Engineer: The target is the anti-sigma factor antagonist from Anaerotignum: MELKFLKRNRTLIIKIDGEIDHHTCEVLRGETDRAFEKMGGKNIIFRMGGVSFMDSSGIGAIIGRYKNIQRLGGRIAVAEANERVEQIFRLSAMQSLIPSFPNIDLALEYVEGGKN

The starting nanobody, numbered sequentially along its chain, is: QVQLQESGGGLVQTGGSLRLSCKASGRTSRIILVAWSRQAPGKQREFVASIFWILDLTYYSGSVKGRFTVSRDNAKETVYLQMNDLKPEDSAVYYCAAGLRIRASDPPGSFDYWGRGTQVTVSS

Co-folded model of the target and the binder:
Amino acid sequence: MELKFLKRNRTLIIKIDGEIDHHTCEVLRGETDRAFEKMGGKNIIFRMGGVSFMDSSGIGAIIGRYKNIQRLGGRIAVAEANERVEQIFRLSAMQSLIPSFPNIDLALEYVEGGKN
Amino acid sequence: QVQLQESGGGLVQTGGSLRLSCKASGRTSRIILVAWSRQAPGKQREFVASIFWILDLTYYSGSVKGRFTVSRDNAKETVYLQMNDLKPEDSAVYYCAAGLRIRASDPPGSFDYWGRGTQVTVSS
């Protein structure tokens, strides 16, 4: 698993490539929390176009960040997710809390604008 | 590869309770969540509740929050929907569905994760 971080305004953008499983989800959680705190961000976008595998541990790591973002009055979104990831979020109705967007520009409009 | 069977539906009076079961069989180790949805005649299917397998993380629609509880029993590979304080507008066919782990190498459309449904009818 490879992680890349980019800050734009008050949004931490996290690019995830590879597999998110029991072992790698702890790294994802720790590095995301450290980067978010250090950068002083408010919002999070997960770029998931390079994710090849994700189990319950991986889903939990993403959803678990929702509580932290909610406390700060920020927003969380997913970008570039494949159809399988979108289906899981739709089936669970998590997309109302963590929406999915086809590209990073739309995700940025959502998390920073408060309007479409 | 995953089969789901709902049970526990029936006729109950307003204010009553029912517990629905969704038993999973087959390759259940692939399941990461189970969701309950419902569909009344002439209406679109709507989300009711969900539970994620490993974290027991639950989510409810606004119309059922505080009245319905989703839970699971891993030993029986079964998810439950406890429905309390039932109202006539809760009348519907209730479906369970399984969300499977994501793997890029899996064939598209190889997952059939919906049950056949169980009828719940709430009388005035």

All structures and effects on binding here are computed, and none is measured.

What does A35Y do in the binder's CDR1?

Analyst: It scores far above the start and becomes the reference. Both side chains touch target L91, but tyrosine probably fills the space beside it more fully. Binder F47 shifts from target S92 and A93 to L91, and binder S50 moves its hydrogen bond from the backbone of S92 to that of L91.

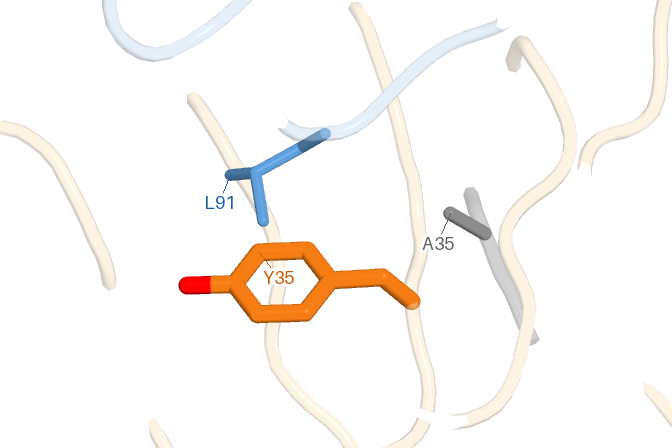
A35Y beside target L91, with the old side chain gray, the new one orange and the target blue. Throughout, dashed lines are the polar contacts of just the one model drawn; the discussion ignores those that don't recur across predictions.

Engineer: And I102M/D112Y, in CDR3?

Analyst: The calculation strongly disfavors it, and the binder cannot be placed reliably. In the reference, binder I102 pairs its backbone with target M54 and nestles against M54, R84 and V85, while binder D112 has no lasting contact. Flexible methionine may fit that patch less well, but either mutation could be responsible.

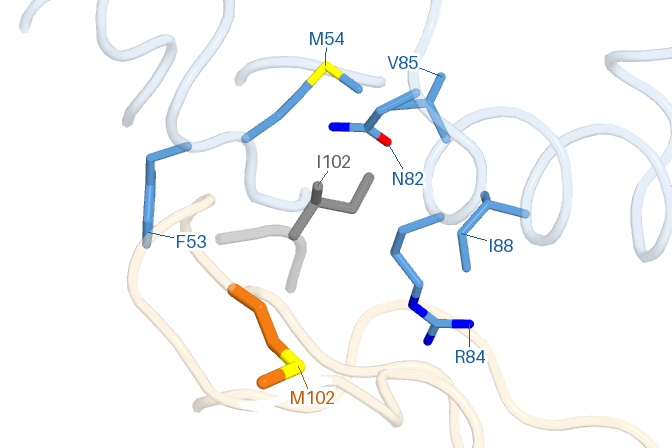
I102M laid onto the earlier pose, near target M54, R84, V85 and I88.

Engineer: What about Y35R/R101E/I102V/F111P?

Analyst: It is a much poorer predicted binder, with no dependable pose. The original residues touch target L91, F53, M54 and R84, among others. Putting a charge beside L91, reversing another, shortening isoleucine and constraining CDR3 with proline could each contribute.

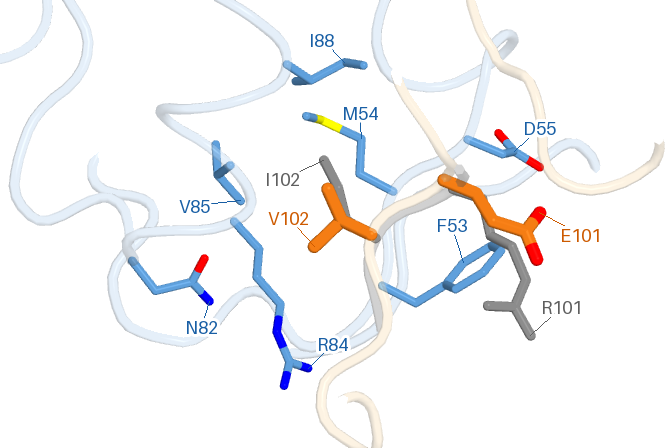
I102V and R101E with target F53, M54, D55 and V85.

Engineer: How does I32H/S50K/Y59K/D112E fare?

Analyst: It scores far below the reference, and its placement is uncertain. In the reference, binder I32 lies against target D55 and I88, while binder S50 and Y59 hydrogen-bond to the target's L91 backbone and Q95, respectively. Long, charged lysines may suit this largely nonpolar surface poorly, though their effect isn't isolated.

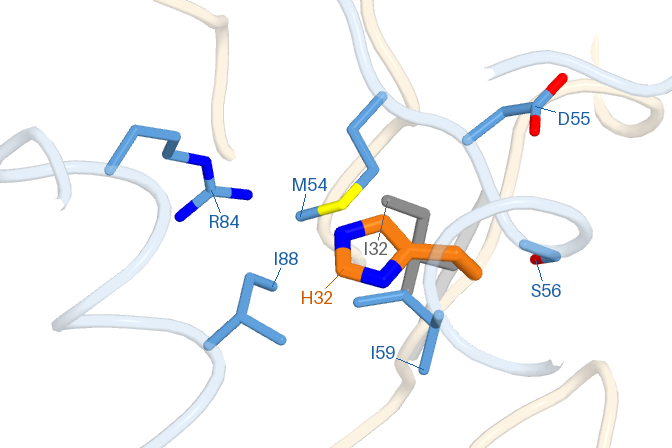
I32H laid onto the earlier pose, near target D55, S56 and I88.

Engineer: What happens with I32L/Y59F?

Analyst: The modelled interaction gets weaker. Binder L32 keeps the isoleucine's partners and adds target S56. Binder F59 still rests on target S92 and A93, but without the hydroxyl it loses the hydrogen bond to Q95. That is a plausible cost, as is the altered shape at position 32.

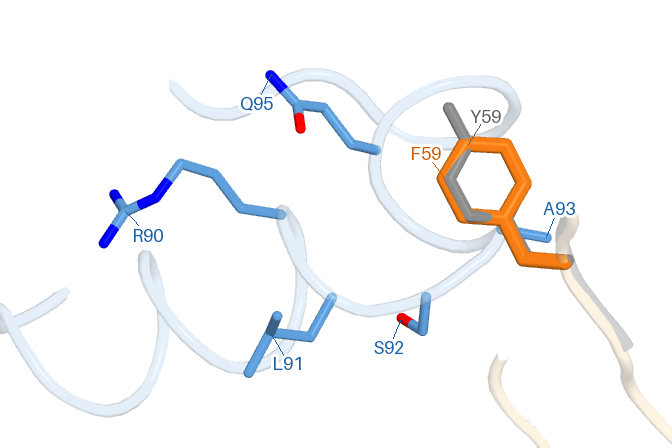
Y59F with target S92, A93 and Q95.

Engineer: And L33S/F52I/I102D/A104T?

Analyst: This design is heavily disfavored and yields no trustworthy pose. Binder L33 and I102 normally cover hydrophobic target residues, including L91, M54 and V85, where serine and aspartate would probably be costly to bury. The other mutations reshape side chains facing target M94 and S52, so the blame can't be divided.

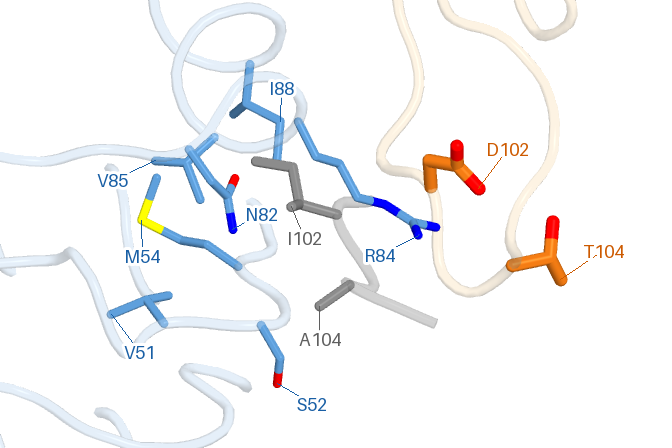
I102D and A104T with target S52, M54, V85 and I88.

Engineer: What comes of S29D/R30S/I31L/G99L?

Analyst: It is a better predicted binder and becomes the reference, retaining Y35. Binder L99 reaches target I88, where glycine made no stable contact, while the mutated CDR1 residues only graze target S56. Binder I32 also gains target S56 and I59, although binder Y59 leaves S92 and A93. Covering the hydrophobic I88 is an appealing explanation, but G99L isn't tested alone.

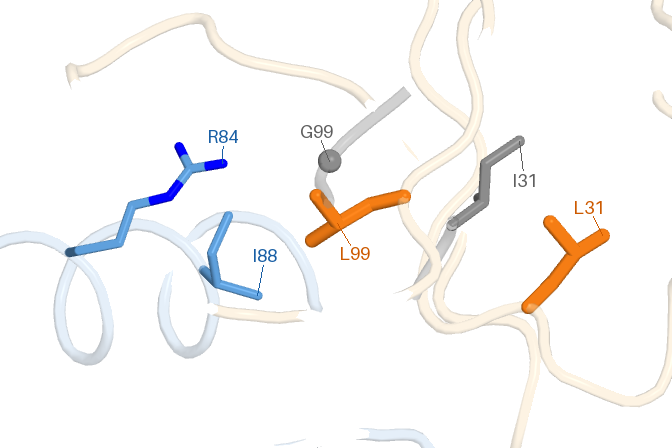
G99L and I31L with target R84 and I88.

Engineer: What does V34M do?

Analyst: It scores about level with the reference and isn't kept. Neither side chain at this CDR1 position engages the target consistently, which fits the lack of change.

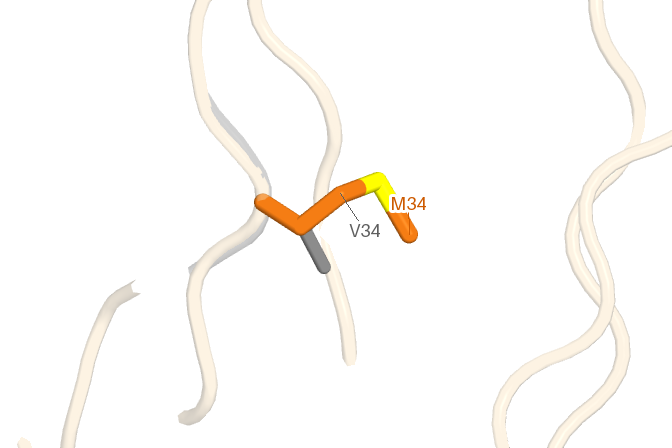
V34M, with no target residue close enough to draw.

Engineer: How about L55F/R101Y?

Analyst: That scores below the reference. Binder F55 keeps target I63 and adds K67, and binder Y101 keeps target F53 and adds D55. Elsewhere, binder L33 loses target L91, and binder Y59 trades R90 for A93. The rings may gain their contacts by disturbing the fit nearby.

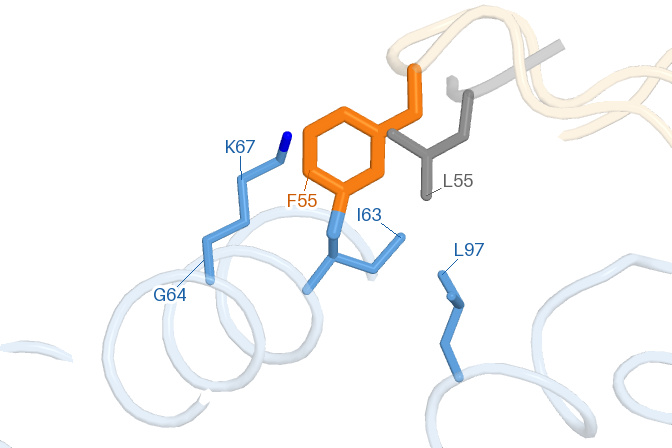
L55F with target I63, G64, K67 and L97.

Engineer: And P108T/S110W, in CDR3?

Analyst: The calculation disfavors the pair. Binder P108 brushes target R84 and Q87, and threonine loses that light touch. Binder W110 keeps the backbone hydrogen bond to R84, but its ring finds no partner. Contacts also shuffle in CDR1 and CDR2, so a changed loop shape may be reseating the binder.

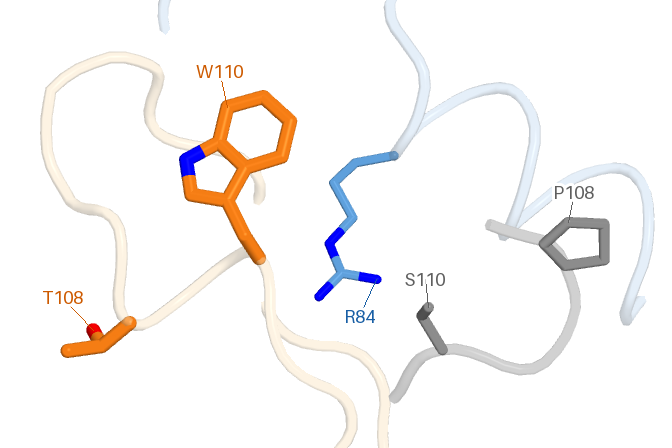
S110W and P108T near target R84, with the old binder laid onto the new pose.

Engineer: What about I32V/L33I, in CDR1?

Analyst: The modelled interaction gets much weaker. The shorter binder V32 keeps target D55 and S56 but no longer reaches I59. Binder I33 keeps target S92 but loses L91. Each mutation gives up a hydrophobic partner, suggesting that length and branching matter here even among similar side chains.

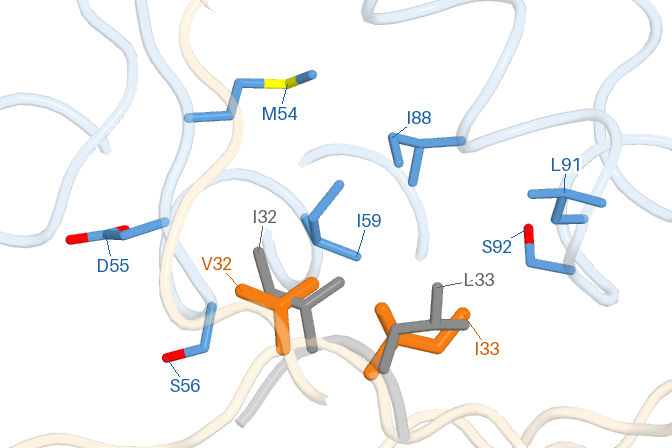
I32V and L33I with target S56, I59, L91 and S92.

Engineer: How does I54V/D106E compare?

Analyst: It is a poorer predicted binder. Binder E106 forms a salt bridge with target R84, which aspartate simply lay against. However, binder I54 sat snugly on target S56, I59 and I63, whereas valine only skims the isoleucines, and binder I32 loses I59 too. The lost packing seems to outweigh the charge pairing.

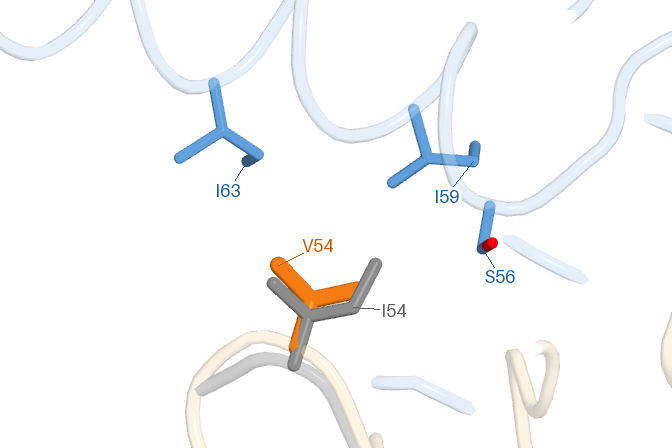
I54V with target S56, I59 and I63.

Engineer: And S105D?

Analyst: The prediction is essentially unchanged, so the reference stays. This CDR3 position has no persistent target contact as either serine or aspartate.

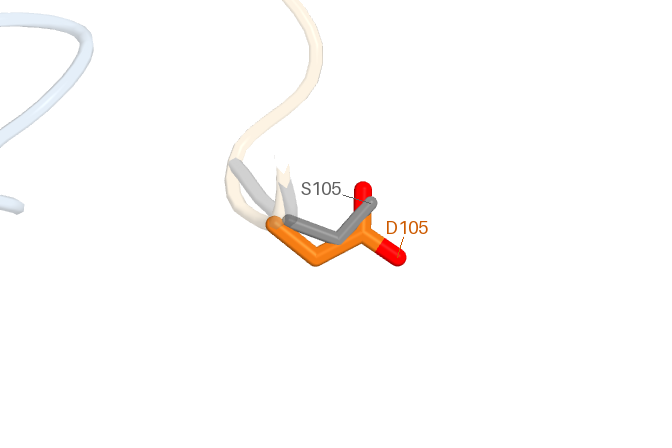
S105D, with no target residue near enough to show.

Engineer: What does S50F/F52W do in CDR2?

Analyst: It scores far below the reference. Binder F50 presses on target L91 and S92 but gives up serine's hydrogen bond to the L91 backbone. Binder W52 gains target I88 and a hydrogen bond to S92 while leaving I59 and I63. Binder L33 and F47 both lose L91, so the added bulk may wedge them away.

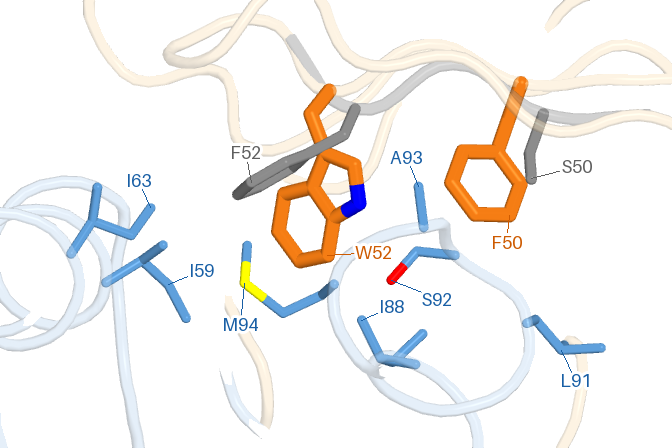
F52W and S50F with target I59, I88, L91, S92 and M94.

Engineer: What about R103L?

Analyst: The modelled interaction weakens. Both side chains lie against target F53, and the only contact lost is elsewhere, between binder Y59 and target R90. The contacts don't clearly explain the preference for arginine.

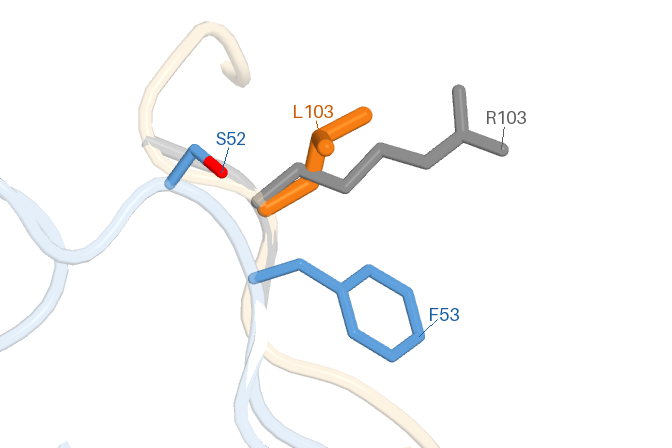
R103L with target S52 and F53.

Engineer: And L55V/D106S?

Analyst: It is strongly disfavored by the calculation. Binder V55 still touches target I63, and binder S106 still touches target R84. Yet binder L33 and F47 lose target L91, and binder I54 loses I63. The smaller side chains may shift the binder, though the contacts leave the size of the drop unclear.

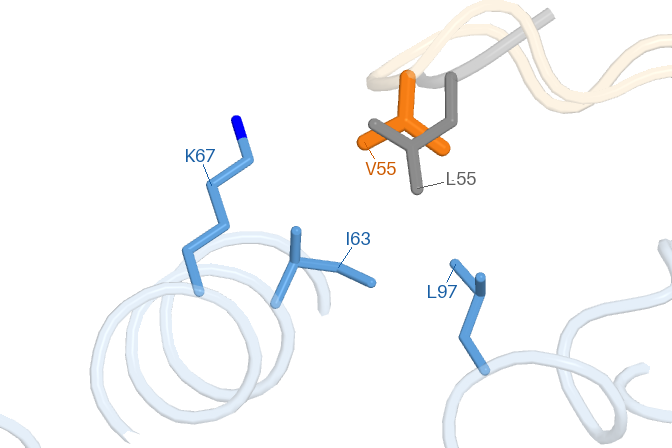
L55V with target I63, K67 and L97.

Engineer: How does S50E/F52W do?

Analyst: It is a far poorer predicted binder. Binder E50 hydrogen-bonds to the backbone of target A93 instead of L91, and binder W52 exchanges target I63 for I88. Binder L33 and Y35 both come off L91. Both designs with W52 fare badly, but both also replace S50, so the cause remains ambiguous.

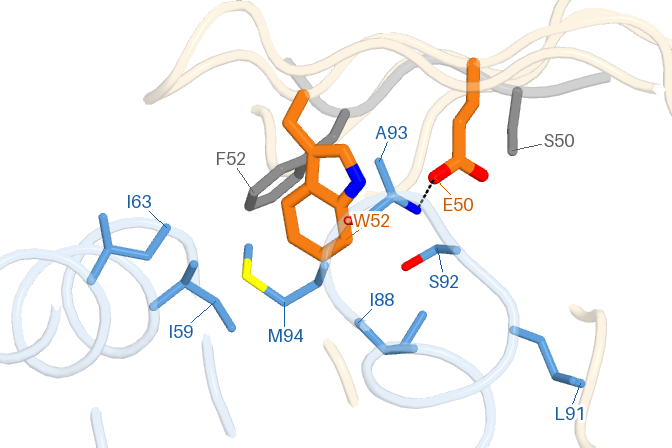
F52W and S50E with target I88, L91, S92, A93 and M94.

Engineer: What happens with Y35A/S105D?

Analyst: It scores above the reference and replaces it. Binder A35 gives up tyrosine's contact with target L91, binder D105 has no steady partner, and binder I54 loses target I63, so the contacts don't explain the gain. S105D alone was neutral, which points to the return to alanine. Tyrosine helped when binder position 99 was glycine; with leucine there, it may crowd the interface.

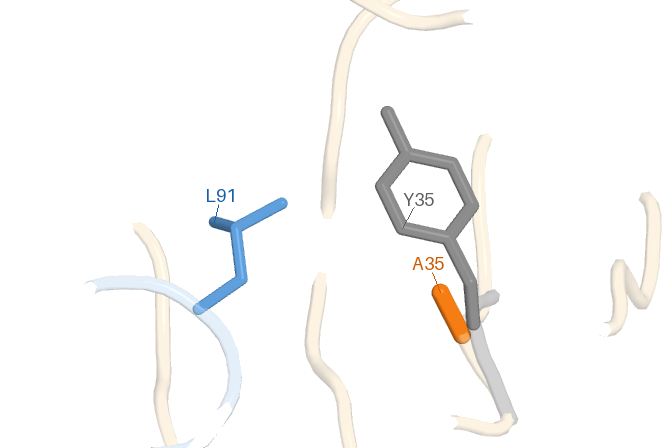
Y35A beside target L91.

Engineer: And D29S/L31I/F52N/D56G?

Analyst: It scores about the same as the new reference and isn't carried forward. Binder positions 29 and 31 still graze target S56, and binder position 56 stays uninvolved. Binder N52 loses the ring's contacts with target I59 and M94 but hydrogen-bonds to the S92 backbone, while binder I54 regains I63. These changes may offset each other.

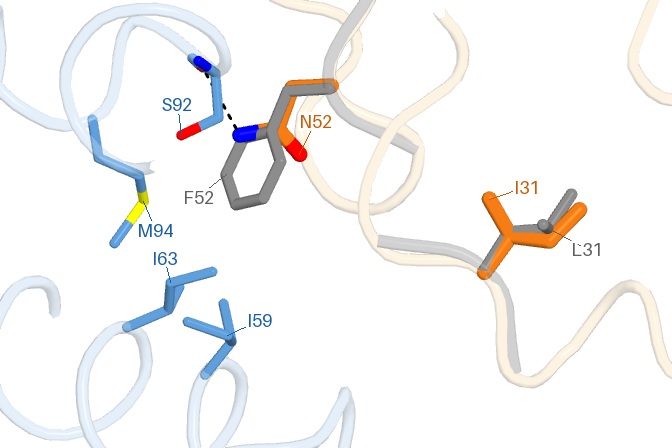
F52N and L31I with target I59, I63, S92 and M94.

Engineer: Which design is best overall?

Analyst: The one carrying S29D/R30S/I31L/G99L/S105D, with position 35 back to alanine. It scores far above the start, and its interface is predicted with confidence: QVQLQESGGGLVQTGGSLRLSCKASGRTDSLILVAWSRQAPGKQREFVASIFWILDLTYYSGSVKGRFTVSRDNAKETVYLQMNDLKPEDSAVYYCAALLRIRADDPPGSFDYWGRGTQVTVSS

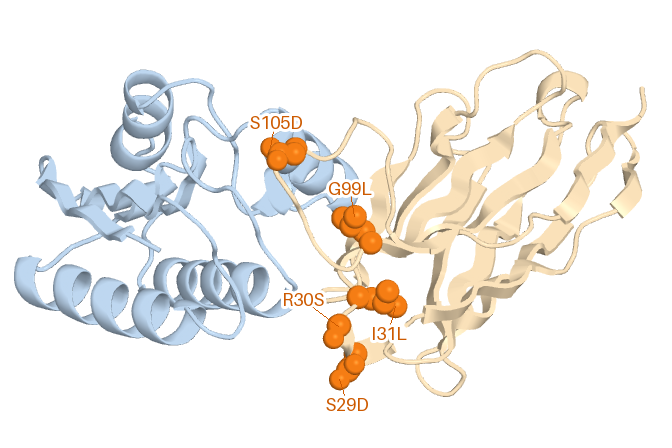
The final complex, with the target pale blue, the binder pale orange and side chains that differ from the start as orange spheres.

Engineer: What does this target want from a binder?

Analyst: The predictions favor closely fitted hydrophobic side chains over its helices. Binder I32 and I54 cover target I59, binder L55 covers I63, binder L33 and F47 cover L91, and binder L99 and I102 cover I88. Binder position 52 appears to accept phenylalanine or a hydrogen-bonding asparagine. The preferred size at 35 depends on its surroundings, with alanine favored in the design containing L99.

The favored designs also hold the target's backbone. Binder I102 and A104 pair with target M54 and S52, and the small binder S50 bonds to L91. Binder R101 and R103 lie against target F53, while binder D106 and S110 meet R84.

The predictions disfavor designs that shorten or rebranch the aliphatic contacts, put charges on hydrophobic patches, enlarge binder positions 50 and 52 together, or replace binder Y59 or R103. Most of that evidence comes from combined mutations, so it is firmer for whole patches than for single residues.